Engineer: The target is Cupin, from Actinomycetes.

Target sequence: MLNCTRIYADDQGAARFEDIRIPMTPEEPGPETLSVSEVFGASGLIFARAVAGGGHPDQPEPRRALGIVLAGSSEISASGETRTFTTGDILLIEDTEGVGHSSRTADGFLVALAILDPPR

Starting nanobody: QVQLQESGGGLVQAGGSLRLSCAASERIFNIKNMGWYRQAPGKEREFVATITSKGRTYYADSVKGRFTISRDNAKNTVYLQMNSLKPEDTAVYYCAAFVVGPYWGFSYWGQGTQVTVSS

Analyst: All structures and binding effects here are predictions, so they may be mistaken.

Engineer: What do Thr52→Ser, Lys54→Ser and Ser107→Asp do to the nanobody?

Analyst: This variant is predicted to bind better and becomes the template for further mutations. None of the old residues has a steady target contact. Now Ser52 grazes target Glu97 and Asp107 grazes target Gln59, while Ser54 stays clear. These light contacts don't single out a cause.

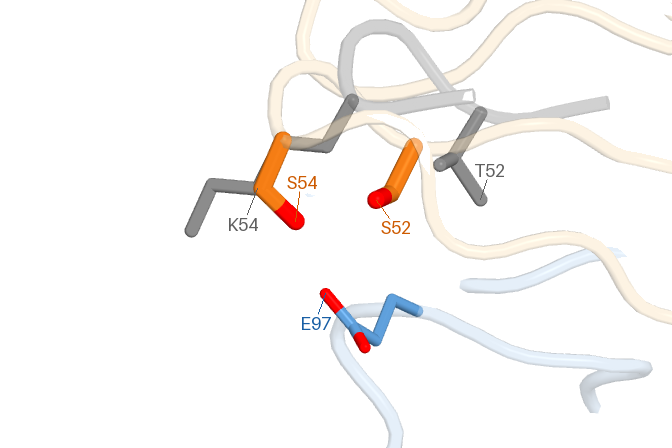
Thr52→Ser and Lys54→Ser with target Glu97, showing old side chains in gray, new ones in orange and target residues in blue. Dashes in these pictures mark polar contacts in a single prediction; the text follows the consensus of the predictions, so the two can differ.

Engineer: What about Pro102→Trp, Tyr103→Met and Trp104→Val?

Analyst: Predicted binding is greatly reduced, with no reliable pose. In the template's CDR3 loop, Pro102 and Tyr103 only brush target Arg63, but Trp104 lies against target Ile46, Glu61, Ala65, Leu113 and Ile115. Valine probably covers too little of that mostly hydrophobic patch, though the other mutations may contribute.

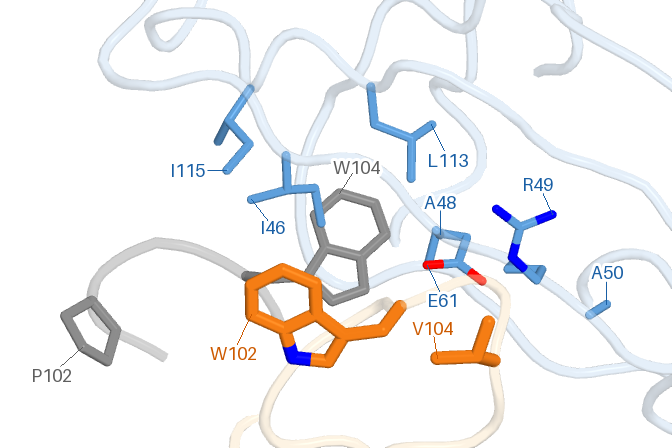
Trp104→Val and Pro102→Trp, overlaid on the template's pose near target Ile46, Leu113 and Ile115.

Engineer: And Asn33→Tyr, Tyr58→Val and Tyr103→Ala?

Analyst: The variant is predicted to bind far worse, and its placement is uncertain. Asn33 in CDR1 normally hydrogen-bonds to the backbone of target Thr96. Tyr58 in CDR2 covers target Gln12, Gly13, Glu97 and Gly98, and hydrogen-bonds to that glutamate. A ring at 33 may crowd the interface, while valine at 58 offers neither a broad face nor a hydroxyl.

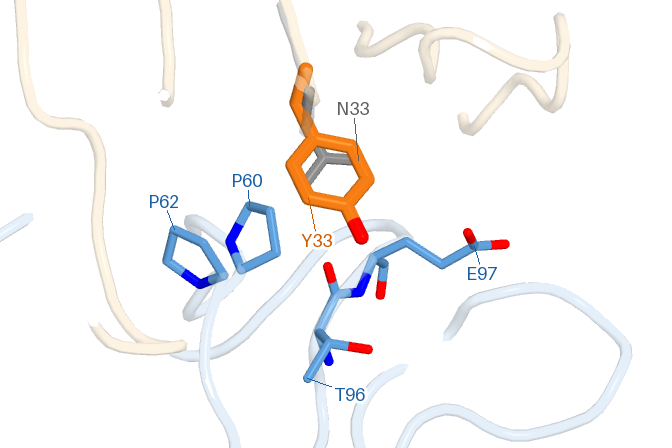
Asn33→Tyr, overlaid on the template's pose beside target Pro60, Pro62, Thr96 and Glu97.

Engineer: How do Val100→Gln, Gly101→Gln and Pro102→Trp fare?

Analyst: Predicted binding falls sharply, leaving no dependable pose. The template's Val100 rests on target Pro62 and Arg63, and Gly101 makes a backbone hydrogen bond to that arginine. Three larger side chains may keep CDR3 from approaching so closely.

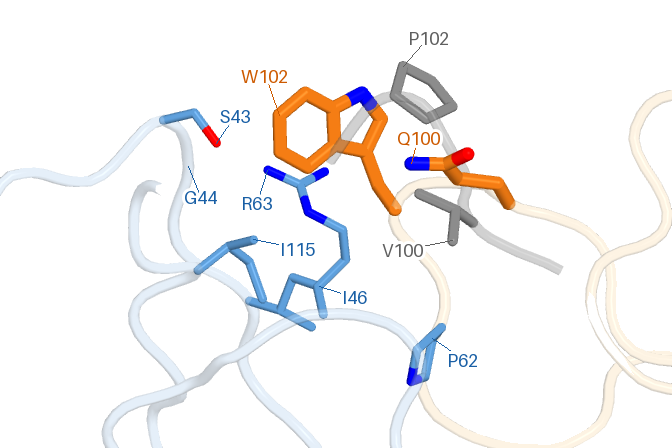
Val100→Gln and Pro102→Trp with target Ile46, Pro62, Arg63 and Ile115.

Engineer: What happens with Thr50→Asn, Ser52→Arg and Pro102→Gln?

Analyst: That combination is predicted to bind much worse. The original residues only skim target Gly98, Glu97 and Arg63, respectively. Arginine might seem a natural partner for the glutamate, but may not fit there. Without a trustworthy pose, the cause stays open.

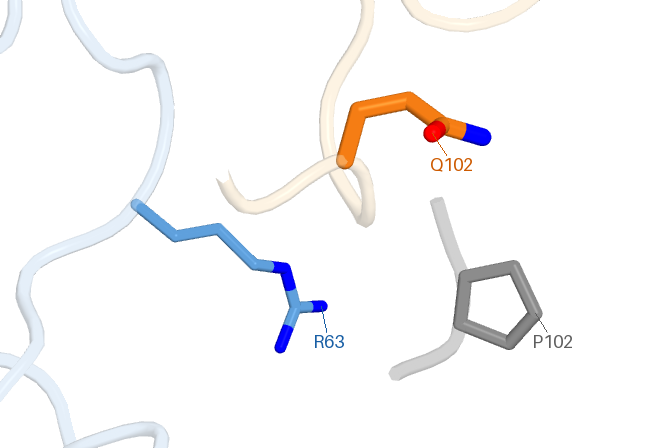
Pro102→Gln, overlaid on the template's pose next to target Arg63.

Engineer: And Thr50→Tyr, Tyr58→Asn and Pro102→Thr?

Analyst: Predicted binding is strongly reduced, and the pose is unresolved. Asparagine probably cannot replace Tyr58's ring across the target loops bearing Gln12 and Gly98. Adding a tyrosine at binder position 50 does not rescue this combination.

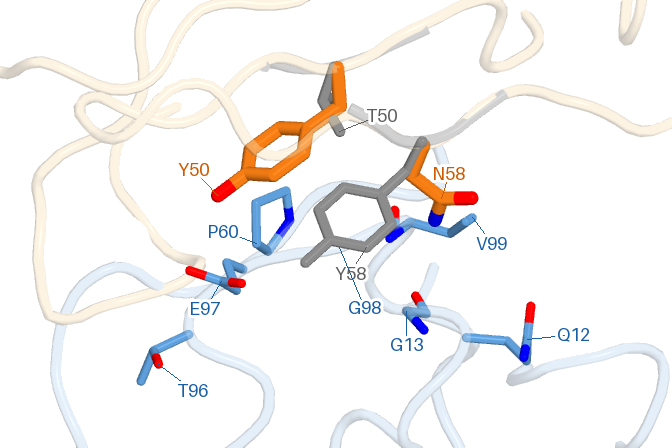
Tyr58→Asn and Thr50→Tyr, overlaid on the template's pose near target Gln12, Gly13, Glu97 and Gly98.

Engineer: What about Tyr58→Thr, Val100→Gln and Tyr103→Asp?

Analyst: This variant is predicted to bind far worse and cannot be placed reliably. It removes Tyr58's ring and puts polar groups where CDR3 meets target Pro62 and Arg63, so two parts of the interface may suffer together.

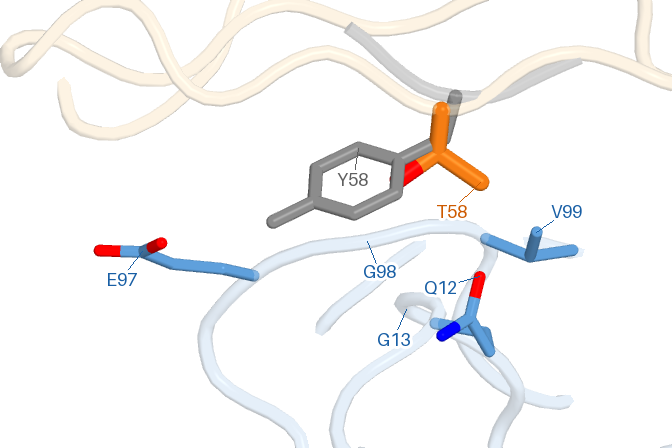
Tyr58→Thr with target Gln12, Gly13, Glu97, Gly98 and Val99.

Engineer: How about Asn33→Glu, Phe98→Leu and Val99→Thr?

Analyst: Predicted binding drops steeply, with no clear pose. In the template, Phe98 contacts target Gln59, Pro60 and Pro62, and Val99 just reaches the last of these. Asn33 sits against target Glu97, so a glutamate there could be repelled, although that effect isn't isolated.

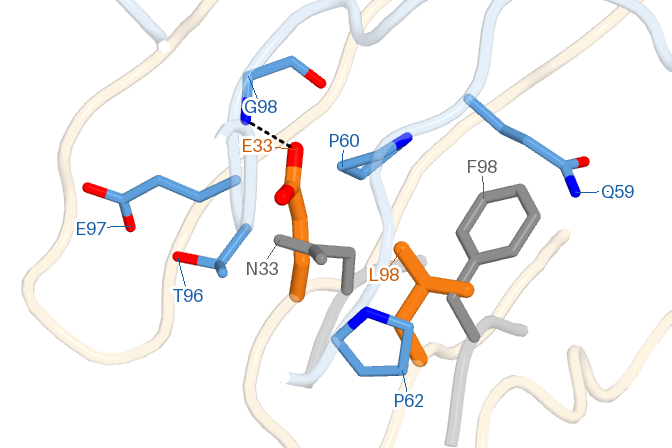
Asn33→Glu and Phe98→Leu with target Gln59, Pro60, Pro62 and Glu97.

Engineer: And Asn33→Asp, Tyr58→Asn and Gly105→Asn?

Analyst: Much worse binding is predicted, and the new contacts are uncertain. Gly105 has no steady target contact to lose. The other mutations put a negative charge near target Glu97 and remove the tyrosine bonded to it, either of which could hurt.

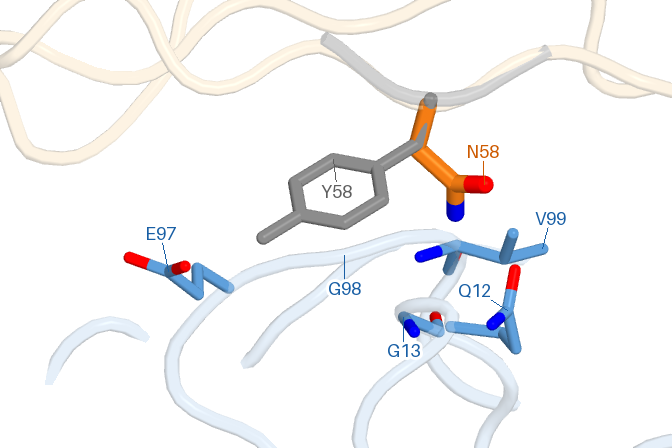
Tyr58→Asn, overlaid on the template's pose beside target Gln12, Gly13, Glu97 and Gly98.

Engineer: What does Met34→Glu do alone?

Analyst: It improves predicted binding, and this variant becomes the template. Neither side chain at this CDR1 position steadily touches the target, so the effect is presumably indirect. Binder Tyr103 gains a backbone hydrogen bond to target Arg63, and Trp104 gains contact with target Pro62. Binder Lys32 replaces Asn33 in bonding to target Thr96, while Tyr58 loses its bond to target Glu97.

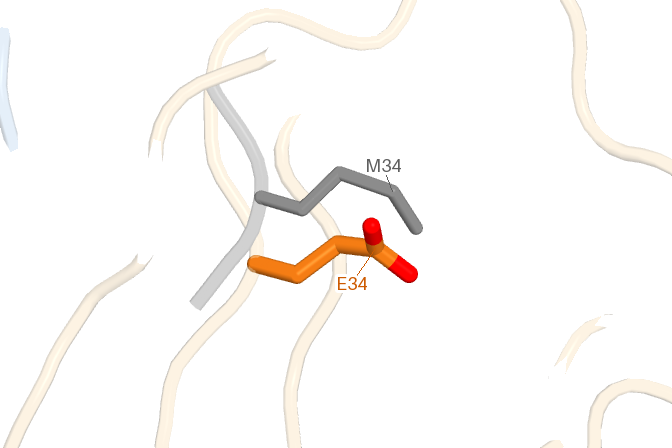
Met34→Glu, with no target residue close enough to draw.

Engineer: What about Phe29→Ser, Ser53→Gly and Phe98→Leu?

Analyst: The variant is predicted to bind better, so all three join the template. Binder positions 29 and 53 have no steady target contact before or after. Leu98 meets target Pro60, a reasonable nonpolar pairing, where Phe98 meets target Gln59. That glutamine now hydrogen-bonds to binder Asp107. Leucine is evidently acceptable in this setting, but no single mutation can take the credit.

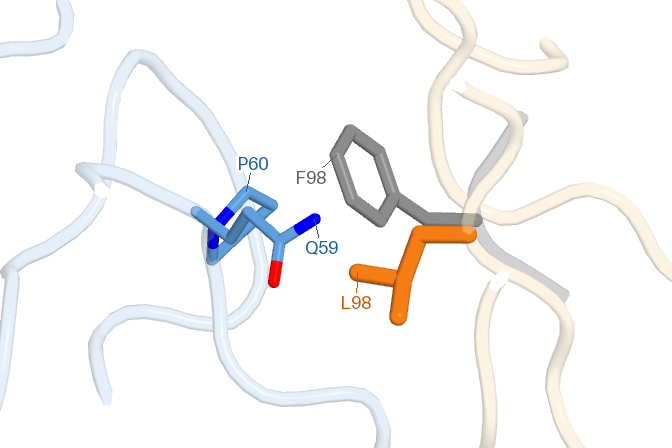
Phe98→Leu with target Gln59 and Pro60.

Engineer: And Val99→Met, Gly101→Tyr and Pro102→Glu?

Analyst: Predicted binding is reduced. Met99 loses valine's light contact with target Pro62. Tyr101 keeps the backbone hydrogen bond to target Arg63 and Glu102 adds one, but binder Tyr103 and Trp104 lose theirs. The loop seems to hold the arginine less favorably.

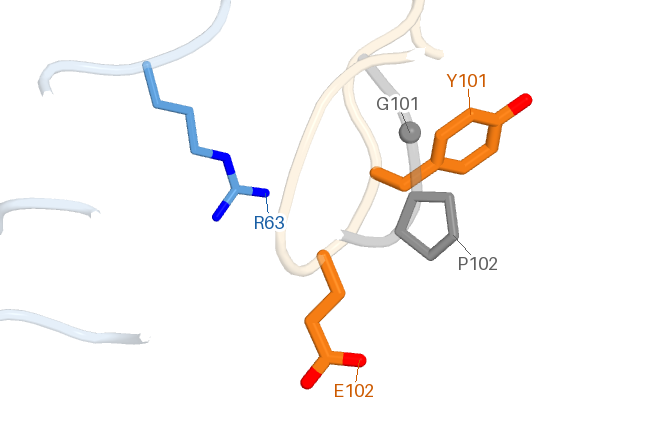
Gly101→Tyr and Pro102→Glu with target Arg63.

Engineer: How does Gly105→Phe fare?

Analyst: It is predicted to bind far worse. Phenylalanine presses against target Pro62, which glycine only grazes, but binder Trp104 loses its own contact with that proline. Hydrogen bonds from Asn33 to target Gly98 and from Tyr103 to target Arg63 also disappear. The added bulk may displace more useful neighbors.

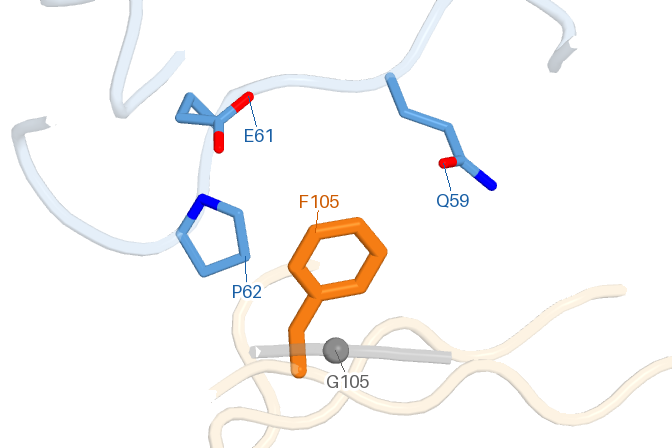
Gly105→Phe with target Gln59, Glu61 and Pro62.

Engineer: What about Ser52→Ile?

Analyst: Predicted binding is greatly reduced, and no convincing pose emerges. Serine sits at the edge of target Glu97. The starting threonine is tolerated, whereas isoleucine and the earlier arginine variant fare badly, suggesting that this spot suits a small polar side chain.

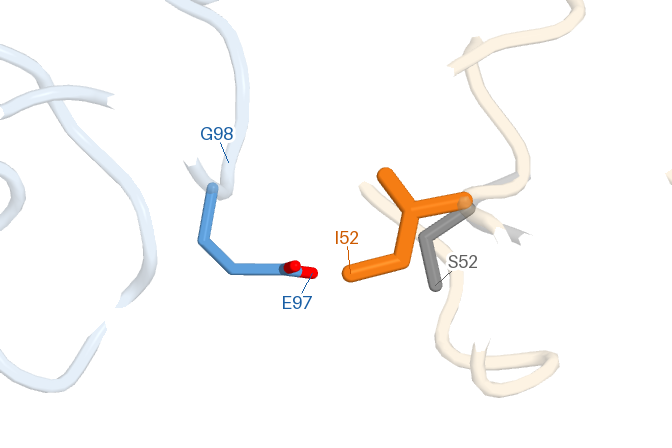
Ser52→Ile, overlaid on the template's pose near target Glu97 and Gly98.

Engineer: And Asn33→Gln, Gly53→Ser and Gly101→Pro?

Analyst: This variant is predicted to bind much worse. Gln33 keeps asparagine's contact with target Pro60 and its bond to target Gly98, and Ser53 stays off the target. Pro101 loses glycine's backbone bond to target Arg63, and Tyr103's goes too. Proline's rigidity and missing backbone NH make it a plausible, unproven cause.

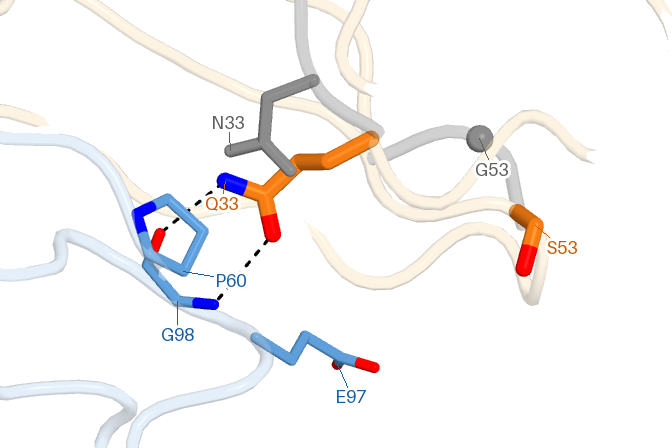
Asn33→Gln and Gly53→Ser with target Pro60, Glu97 and Gly98.

Engineer: What does Trp104→Phe do?

Analyst: It reduces predicted binding. Phenylalanine still reaches target Ile46, Pro62, Leu113 and Ile115, and keeps the backbone bond to target Arg63. It gives up packing against target Arg63 and Ala65 and meets target Glu61, to which it can offer no side-chain hydrogen bond. That may be a poor exchange.

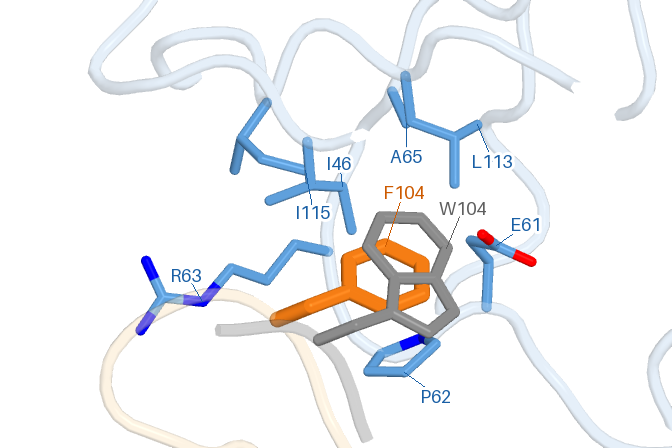
Trp104→Phe among target Ile46, Glu61, Ala65, Leu113 and Ile115.

Engineer: And Trp104→Tyr?

Analyst: Predicted binding is essentially unchanged, and the template keeps tryptophan. Tyrosine loses packing against target Arg63, Ala65 and Ile115, but retains target Ile46, Pro62 and Leu113 and hydrogen-bonds to target Glu61. The comparison with phenylalanine suggests that its hydroxyl compensates for the smaller ring.

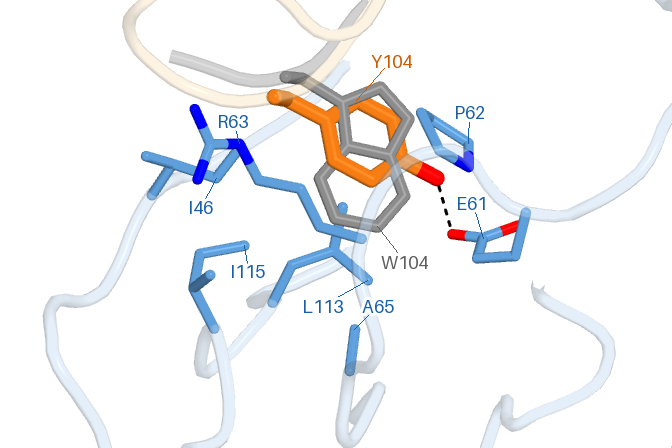
Trp104→Tyr among target Ile46, Glu61, Ala65, Leu113 and Ile115.

Engineer: What about Arg56→Tyr?

Analyst: Far worse binding is predicted. This CDR2 arginine lightly touches target Glu97, while tyrosine makes no steady contact. Lost charge attraction may matter, but the contacts don't explain so large a drop.

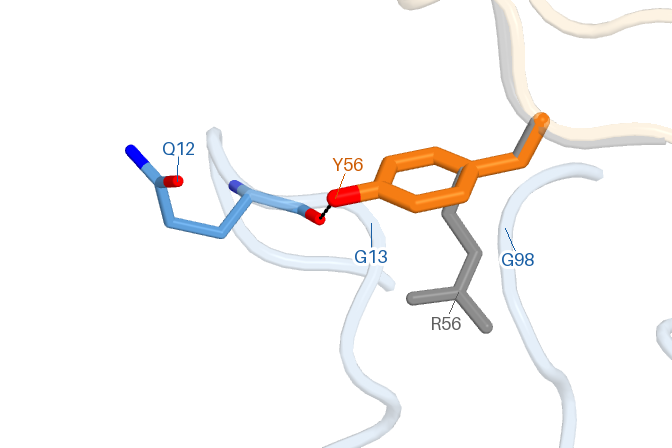
Arg56→Tyr, with the template overlaid on the variant's pose near target Gln12, Gly13 and Gly98.

Engineer: Which design comes out best?

Analyst: The template carrying Phe29→Ser, Met34→Glu, Thr52→Ser, Ser53→Gly, Lys54→Ser, Phe98→Leu and Ser107→Asp. It is predicted to bind far better than the start, with a confidently modelled interface.

Final sequence: QVQLQESGGGLVQAGGSLRLSCAASERISNIKNEGWYRQAPGKEREFVATISGSGRTYYADSVKGRFTISRDNAKNTVYLQMNSLKPEDTAVYYCAALVVGPYWGFDYWGQGTQVTVSS

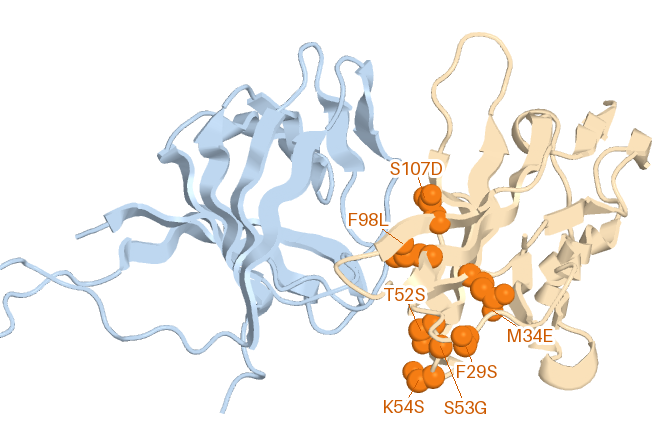
The final complex, with the target pale blue, the binder pale orange and side chains that differ from the start as orange spheres.

Engineer: So what does this target want from a binder?

Analyst: The predictions favor tryptophan or tyrosine at binder position 104, against the hydrophobic patch around target Ile46 and Leu113. They also favor a CDR3 that holds target Arg63 through the backbones of Gly101, Tyr103 and Trp104, with Val100 packed alongside. Nonpolar Leu98 meets target Pro60, and Asp107 hydrogen-bonds to target Gln59.

Along the target loop from Thr96 to Val99, the favored binder offers hydrogen bonds from Lys32 and Asn33, the ring and hydroxyl of Tyr58, a small polar residue at 52 and arginine at 56. Its framework contributes too, though no variant tests it: Tyr37, Phe47 and Trp109 lie around target Pro57 and Asp58, and Glu44 forms a salt bridge with target Arg104.

The predictions disfavor bulk at binder positions 52 and 105, phenylalanine at 104 and tyrosine at 56. Replacing Asn33, Tyr58 or residues 100 to 103 also looks risky, though that evidence comes only from combined mutations. The predicted gains come from keeping these central contacts and adjusting the residues around them.